# Stepwise edits to a minibinder against SlyX

The target was protein SlyX from Gammaproteobacteria.

Target sequence: MTEDRLEKLETLLAHQDETLRQLNDALYKQQLQIQGLRDEIDALRHRVESAEQPAPDALPGHELPPHY

Starting minibinder: PSLIEILERALADTQALKRRAASLLRRIIRMINGDDDDDDDDDIDVDEVADRAERAVKGDPGLKDDIRALKTLLNLVKKNEEIIIKLMFIYFFQ

Predicted complex (target, then binder):
Amino acid sequence: MTEDRLEKLETLLAHQDETLRQLNDALYKQQLQIQGLRDEIDALRHRVESAEQPAPDALPGHELPPHY
Amino acid sequence: PSLIEILERALADTQALKRRAASLLRRIIRMINGDDDDDDDDDIDVDEVADRAERAVKGDPGLKDDIRALKTLLNLVKKNEEIIIKLMFIYFFQ
Repeated sequence: MTEDRLEKLETLLAHQDETLRQLNDALYKQQLQIQGLRDEIDALRHRVESAEQPAPDALPGHELPPHY
Repeated sequence: PSLIEILERALADTQALKRRAASLLRRIIRMINGDDDDDDDDDIDVDEVADRAERAVKGDPGLKDDIRALKTLLNLVKKNEEIIIKLMFIYFFQ
């Protein structure tokens, strides 16, 4: 293997490492967005459920006793 | 876990979230249409469900903001899915 071919191989491997690093960063950002979207969809589900049952718990302080 | 395992989990989580948003939209449509029985349209196209919900909001303004918000969230989930799929292609073809 000539010195020129080894240098080209080393350059290609460096580009692959950078691509994988960029991929990992992009994936982390998408995972944060997924969690945010989950939270918003869950909040909407609760609002929809409340609209189906208008004021089922009208009194503040409605609670169940803890396990005994 | 390896990078490909994290990608596969992210895709599965996104697809589950998409199904969850679509199911919530179908639930809202049933409430507006006044159906007494279960709708057997289990294979509803996500895009059609969003369009039906938008049309339904004109007939029932009580859920208008929630339907529009959920349609926006569903579109964002679909975009997230597309990005994850692209990241998987980059991983396999690097």

All structures and binding outcomes here were computed, and none was measured.

## Step 1. L3F, A21G, L24K and L73I

In the binder's first helix, L3 rested on target L23, A21 grazed I41, and L24 lay against R45 and V48. L73, in its third helix, covered target E40 and I41.

Predicted affinity decreased, so the starting design remained the parent. The variant had no reliable pose. A charge near target V48 or a helix-loosening glycine could have been responsible, but the edits were not separated.

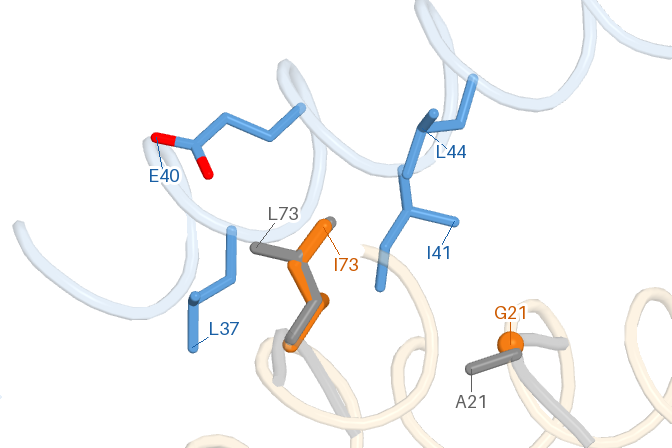
L73I and A21G overlaid on the parent's pose by target L37, E40, I41 and L44, with old side chains gray, new ones orange and target residues blue. Dashes in these pictures mark polar contacts in a single prediction; some don't hold up in repeat predictions, and the text doesn't count them.

## Step 2. A10G and L70E

Binder A10 lightly touched target L27 and I34, while binder L70 sat against target L44.

Predicted binding was weaker, and the parent was kept. No dependable placement emerged. Glutamate is a poor partner for leucine, and glycine destabilizes helices, so either edit may have hurt.

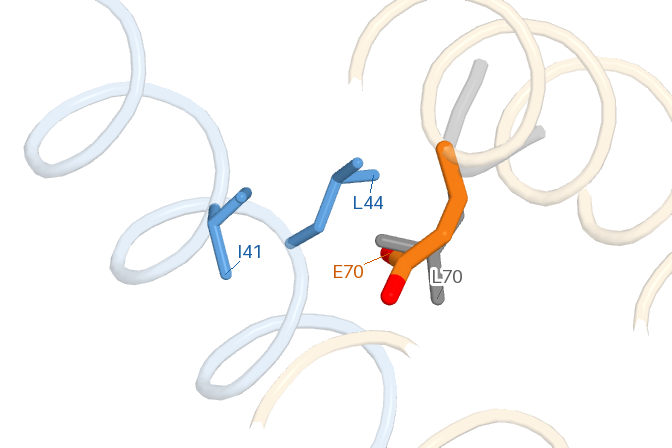
L70E overlaid on the parent's pose near target I41 and L44.

## Step 3. L3A and V77T

Binder L3 and V77 made nonpolar contacts with target L23 and L37, respectively.

The pair lowered predicted affinity and was dropped. The pose was uncertain, though both edits plausibly removed hydrophobic surface, one by shortening a side chain and the other by replacing a methyl with a hydroxyl.

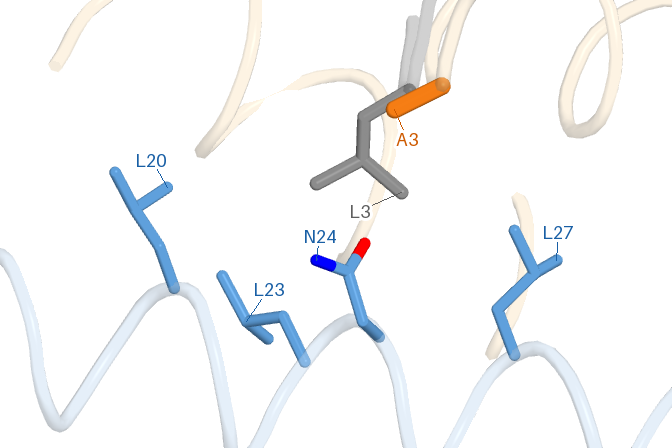
L3A beside target L20, L23, N24 and L27.

## Step 4. L17D and R20K

Binder L17 leaned on target R38 and I41. Binder R20 formed a salt bridge with target D42, close to the like charge of R38.

Weaker predicted binding left the parent in place. The variant could not be positioned with confidence. Lysine preserved the charge, making the loss of leucine's nonpolar bulk the more obvious, though unproven, cause.

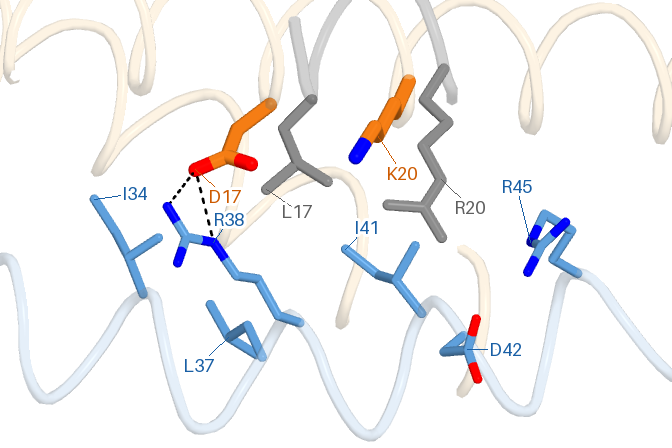
L17D and R20K near target R38, I41 and D42.

## Step 5. L17F and V77L

These edits enlarged binder L17, which met target R38 and I41, and binder V77, which met target L37.

Predicted affinity fell, and neither edit was kept. Again there was no trustworthy pose. Both replacements were hydrophobic, suggesting that shape mattered as well as polarity.

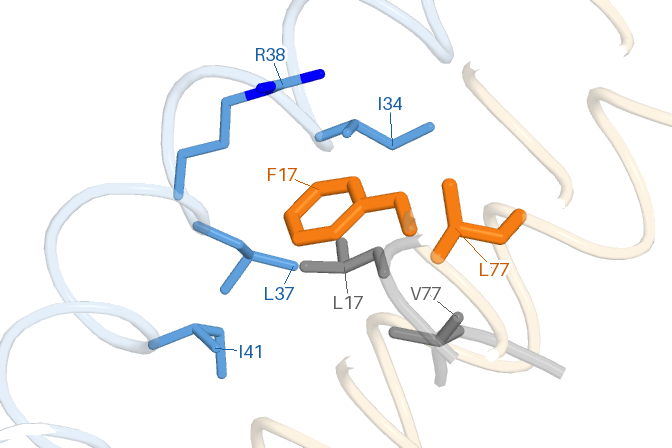
L17F and V77L near target I34, L37, R38 and I41.

## Step 6. A10N and D66I

Binder A10 only brushed target L27 and I34. Binder D66, in the third helix, touched target L44 and formed a salt bridge with R47.

Predicted affinity increased greatly, and this variant became the parent. N10 hydrogen-bonded to target Q30 and the L27 backbone while resting on I34. I66 lay against target R47 and V48. Nearby, binder I84 replaced I83 against target Q30, and binder N80 rearranged its hydrogen bonding. Directional amide bonds and new nonpolar contact may together have outweighed the lost salt bridge.

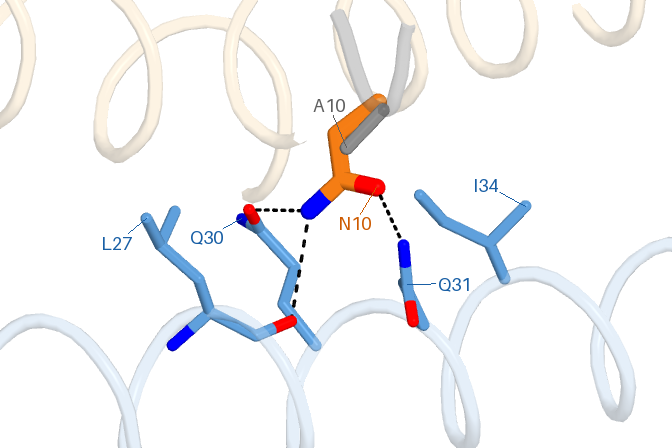
A10N among target L27, Q30, Q31 and I34.

## Step 7. M31I and I67V

Binder M31, late in the first helix, lay on target A51 and E52. Binder I67 had no persistent target contact.

Predicted binding was stronger, and both edits were carried forward. I31 kept the same partners, V67 stayed off the interface, and binder I66 lost touch with target V48. The contacts did not explain the gain.

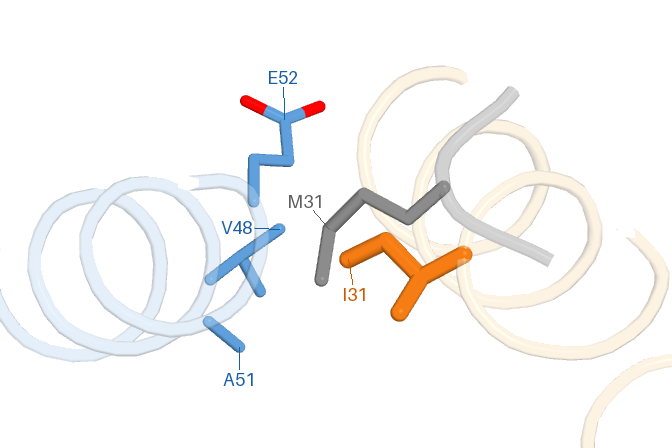
M31I beside target V48, A51 and E52.

## Step 8. A69G and L87I

In the third helix, binder A69 touched target L44, and binder L87 spanned target L23, A26 and L27.

Predicted affinity was essentially unchanged, so the parent stood. G69 scarcely reached L44, and I87 retained only L23. Binder D65 gained a salt bridge to target R47, and binder L24 took over target I41 from L17. Gains and losses may have balanced.

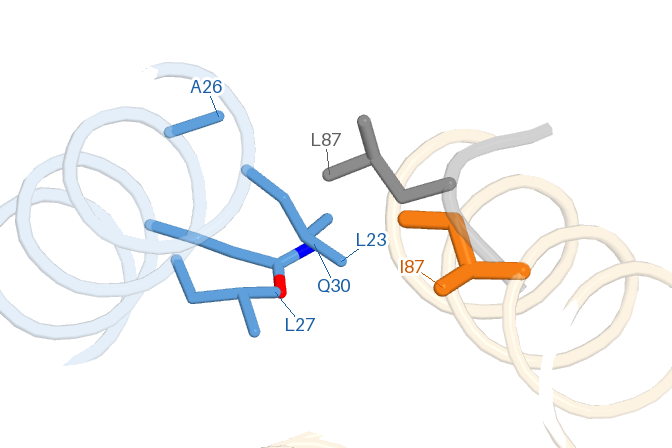
L87I near target L23, A26, L27 and Q30.

## Step 9. R27N and Y91M

Binder R27 formed salt bridges with target E49 and E52. At the far end of the interface, binder Y91 rested on target L23.

Predicted binding was much weaker, and the variant was discarded. Neither new residue held a steady contact, the pose shifted, and binder D13 lost its salt bridge to target R38. Removing a charged anchor and an aromatic contact together probably loosened both ends.

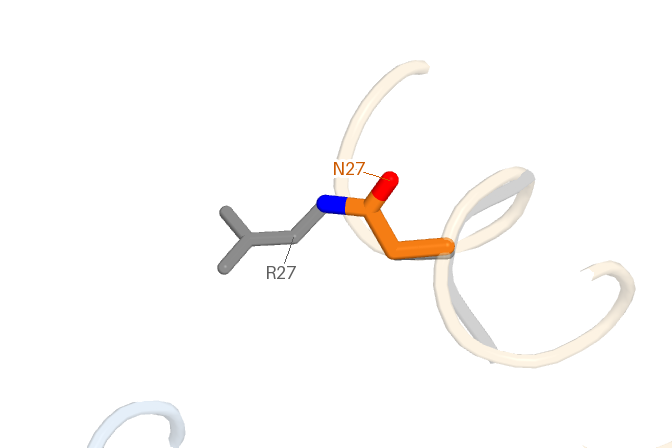
R27N with the old binder overlaid on the new pose and no target residue close enough to draw.

## Step 10. N10F and I90W

Binder N10 hydrogen-bonded to target Q30 and the L27 backbone and touched I34. Binder I90 just reached target T19.

Predicted affinity decreased, and the parent was retained. F10 contacted target L27, Q30, Q31 and I34, and W90 covered T19 and L23. However, the hydrogen bonds from position 10 vanished, as did the bond from binder N80's backbone to target Q30. Broader packing apparently could not replace them, although tryptophan may also have contributed.

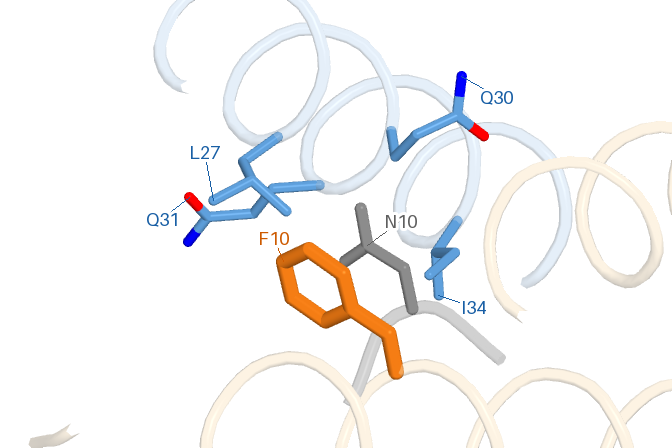
N10F among target L27, Q30, Q31 and I34.

## Step 11. L3I, I6Q and A69G

In the parent, binder L3 touched target N24, I6 lay on target L27 and Y28, and A69 met target L44.

Predicted affinity rose, making this the new parent. I3 reached target L20, Q6 hydrogen-bonded to N24 while still touching L27, and G69 barely met L44. Binder D13 gained a hydrogen bond to target Q31 and contact with I34. Since A69G had also appeared in the neutral step 8, the first-helix edits were the likelier source of the gain.

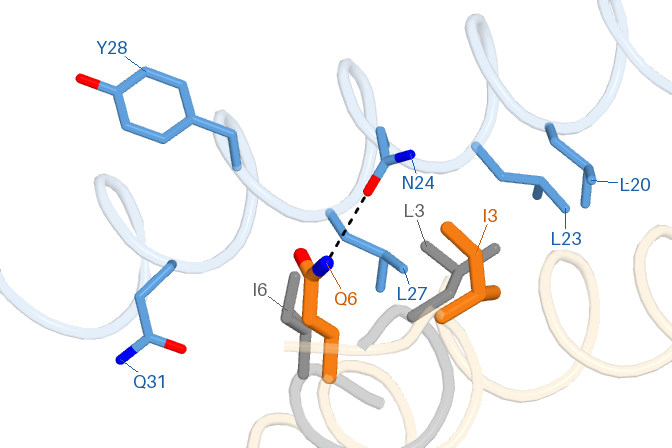
L3I and I6Q near target L20, N24, L27 and Y28.

## Step 12. G62A, L63G and L76Y

Binder G62 and L63 skimmed target R47 and A51, respectively, while binder L76 sat on target L37.

Predicted affinity dropped sharply, and the edits were rejected. The binder adopted a different pose, with A62 and G63 near target L37 and Y76 on L23. Tyrosine may have been too bulky for the original site, or the other edits may have disturbed the third helix.

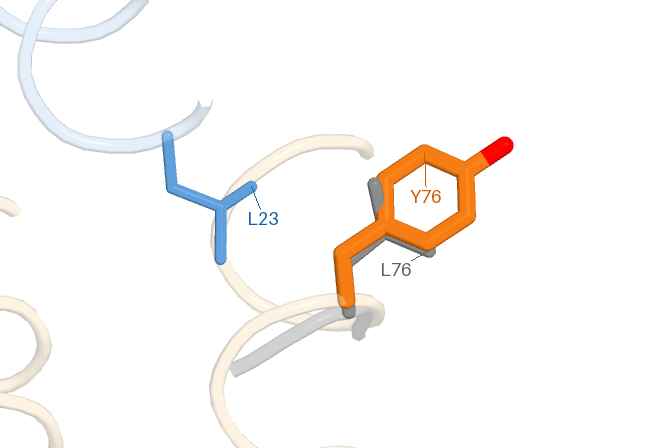
L76Y beside target L23, with the old binder overlaid on the new pose.

## Step 13. R20E and I83L

Binder R20 touched target I41 and paired with D42, close to the like-charged R45. Binder I83 grazed target Q30.

Predicted binding held about level, and the parent stayed. E20 kept I41 and formed salt bridges with target R38 and R45, but now sat near the like-charged D42. L83 remained marginal. The charge reversal seemingly traded one set of attractions and repulsions for another.

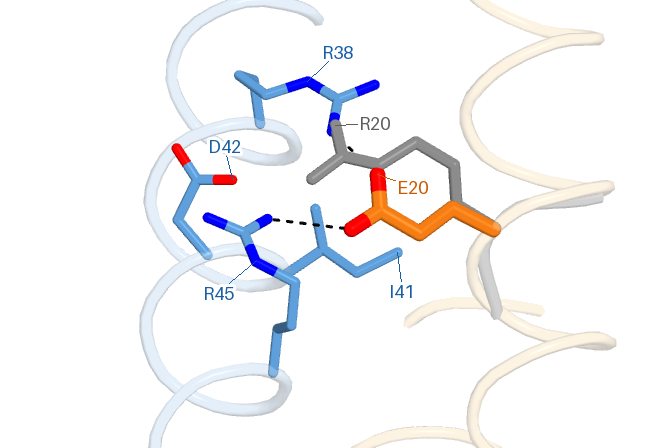
R20E among target R38, I41, D42 and R45.

## Step 14. R20E and L87I

Binder R20, which contacted target I41 and D42, was reversed again, this time alongside an edit to binder L87, which covered target L23, A26 and L27.

There was no appreciable change in predicted affinity, and neither edit was adopted. E20 paired with target R45 while remaining near D42, and I87 kept L23 and L27. The target's mixed charges around binder position 20 appeared to accommodate either sign.

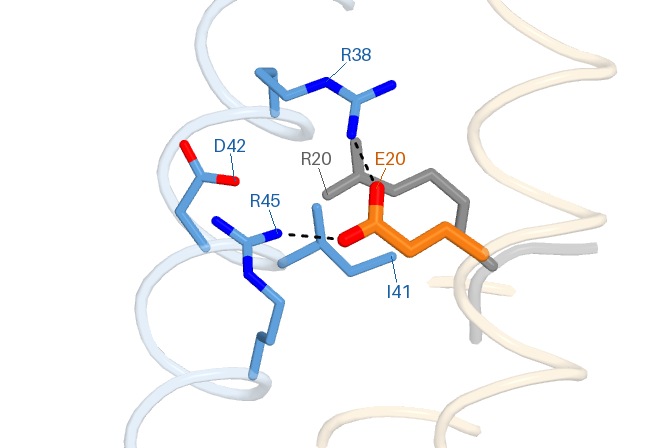
R20E beside target R38, I41, D42 and R45.

## Step 15. I66F and L76V

Binder I66 lay along target R47, and binder L76 against target L37.

Predicted binding weakened greatly, leaving the parent unchanged. No credible pose was found. Phenylalanine may have crowded its site, or valine, shorter and less suited to helices, may have failed to reach L37.

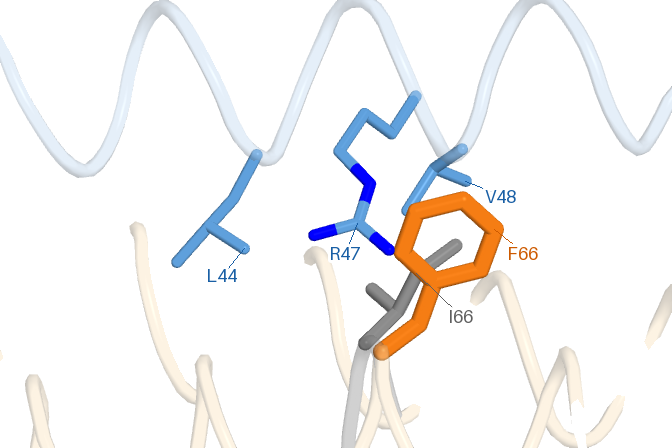
I66F overlaid on the parent's pose near target L44, R47 and V48.

## Step 16. T14L, G62E, N80Q and L87I

Binder T14 and G62 barely reached target I34 and R47, respectively. Binder N80 hydrogen-bonded through its backbone to target Q30, and binder L87 covered target L23, A26 and L27.

Predicted affinity increased, and the variant became the parent. L14 settled on target I34, E62 formed a salt bridge with R47, Q80 added a side-chain hydrogen bond to Q30, and I87 kept L23 and L27. L87I had accompanied no change in steps 8 and 14, so the gain more likely came from the others, each of which extended a side chain toward a compatible partner.

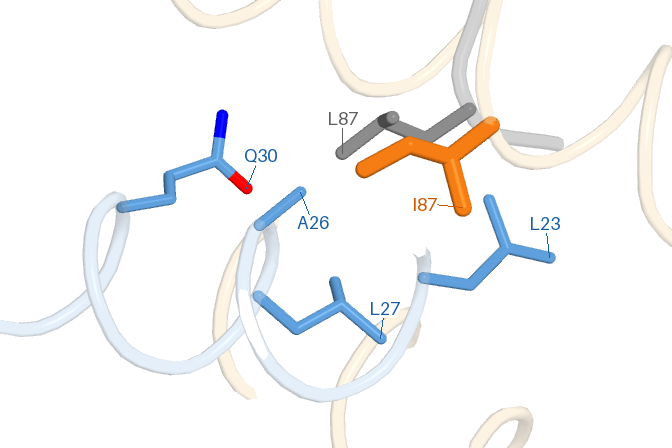
L87I beside target L23, A26, L27 and Q30.

## Step 17. L17M, L24F, D65E and L73A

Binder L17 touched target L37 and R38, L24 touched I41, R45 and V48, and L73 touched L37, E40 and I41. Binder D65 formed a salt bridge with target R47.

A large decrease in predicted affinity ruled the variant out. Its pose was unresolved. Altering these central leucines together, especially shortening L73, probably disrupted the hydrophobic core of the interface.

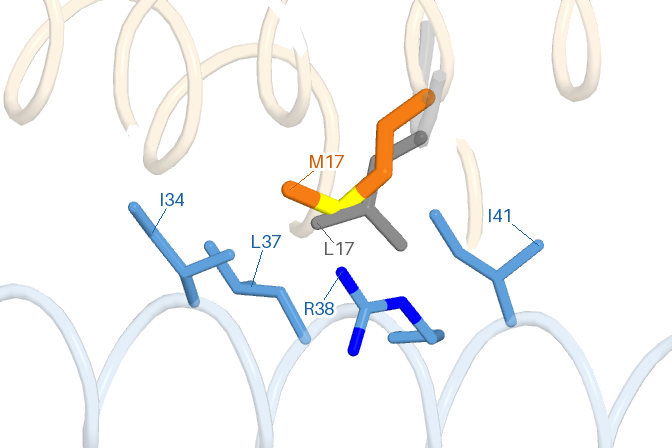
L17M near target I34, L37, R38 and I41.

## What the target wants from a binder

The best design came from step 16 and combined the edits of steps 6, 7, 11 and 16. Its modelled interface was confident, and its predicted binding was far stronger than at the start.

Final sequence: PSIIEQLERNLADLQALKRRAASLLRRIIRIINGDDDDDDDDDIDVDEVADRAERAVKGDPELKDIVRGLKTLLNLVKKQEEIIIKIMFIYFFQ

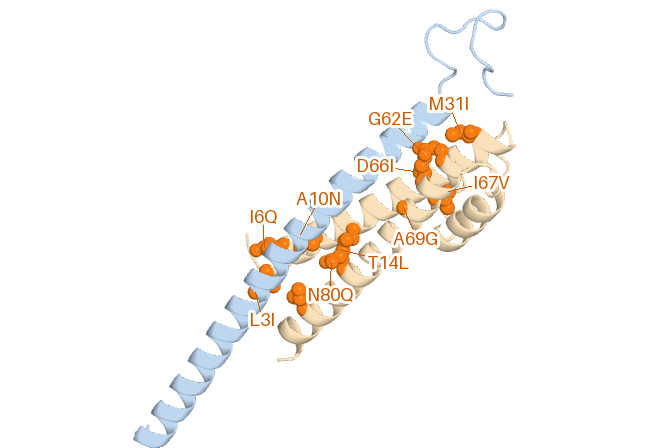
The final complex, with the target pale blue, the binder pale orange and side chains that differ from the start as orange spheres.

The predictions favored medium-sized aliphatic side chains along the target's helical stripe of L20, L23, L27, I34, L37, I41, L44 and V48. Binder I3, L7 and I87 covered one end, helped by Y91. L14, L17, L70, L73 and L76 covered the middle, and L24, I28 and I66 met target V48.

Polar groups were favored where they had specific partners: amides at binder positions 10 and 80 for target Q30, aspartate at 13 for Q31 and R38, acids at 62 and 65 for R47, and arginine at 27 for E49 and E52. Binder position 20 tolerated either charge.

The predictions argued against shrinking, charging or enlarging the central leucines, exchanging N10's hydrogen bonds for aromatic bulk, and removing R27 together with Y91. Because every step combined edits, these preferences remained inferences about individual positions.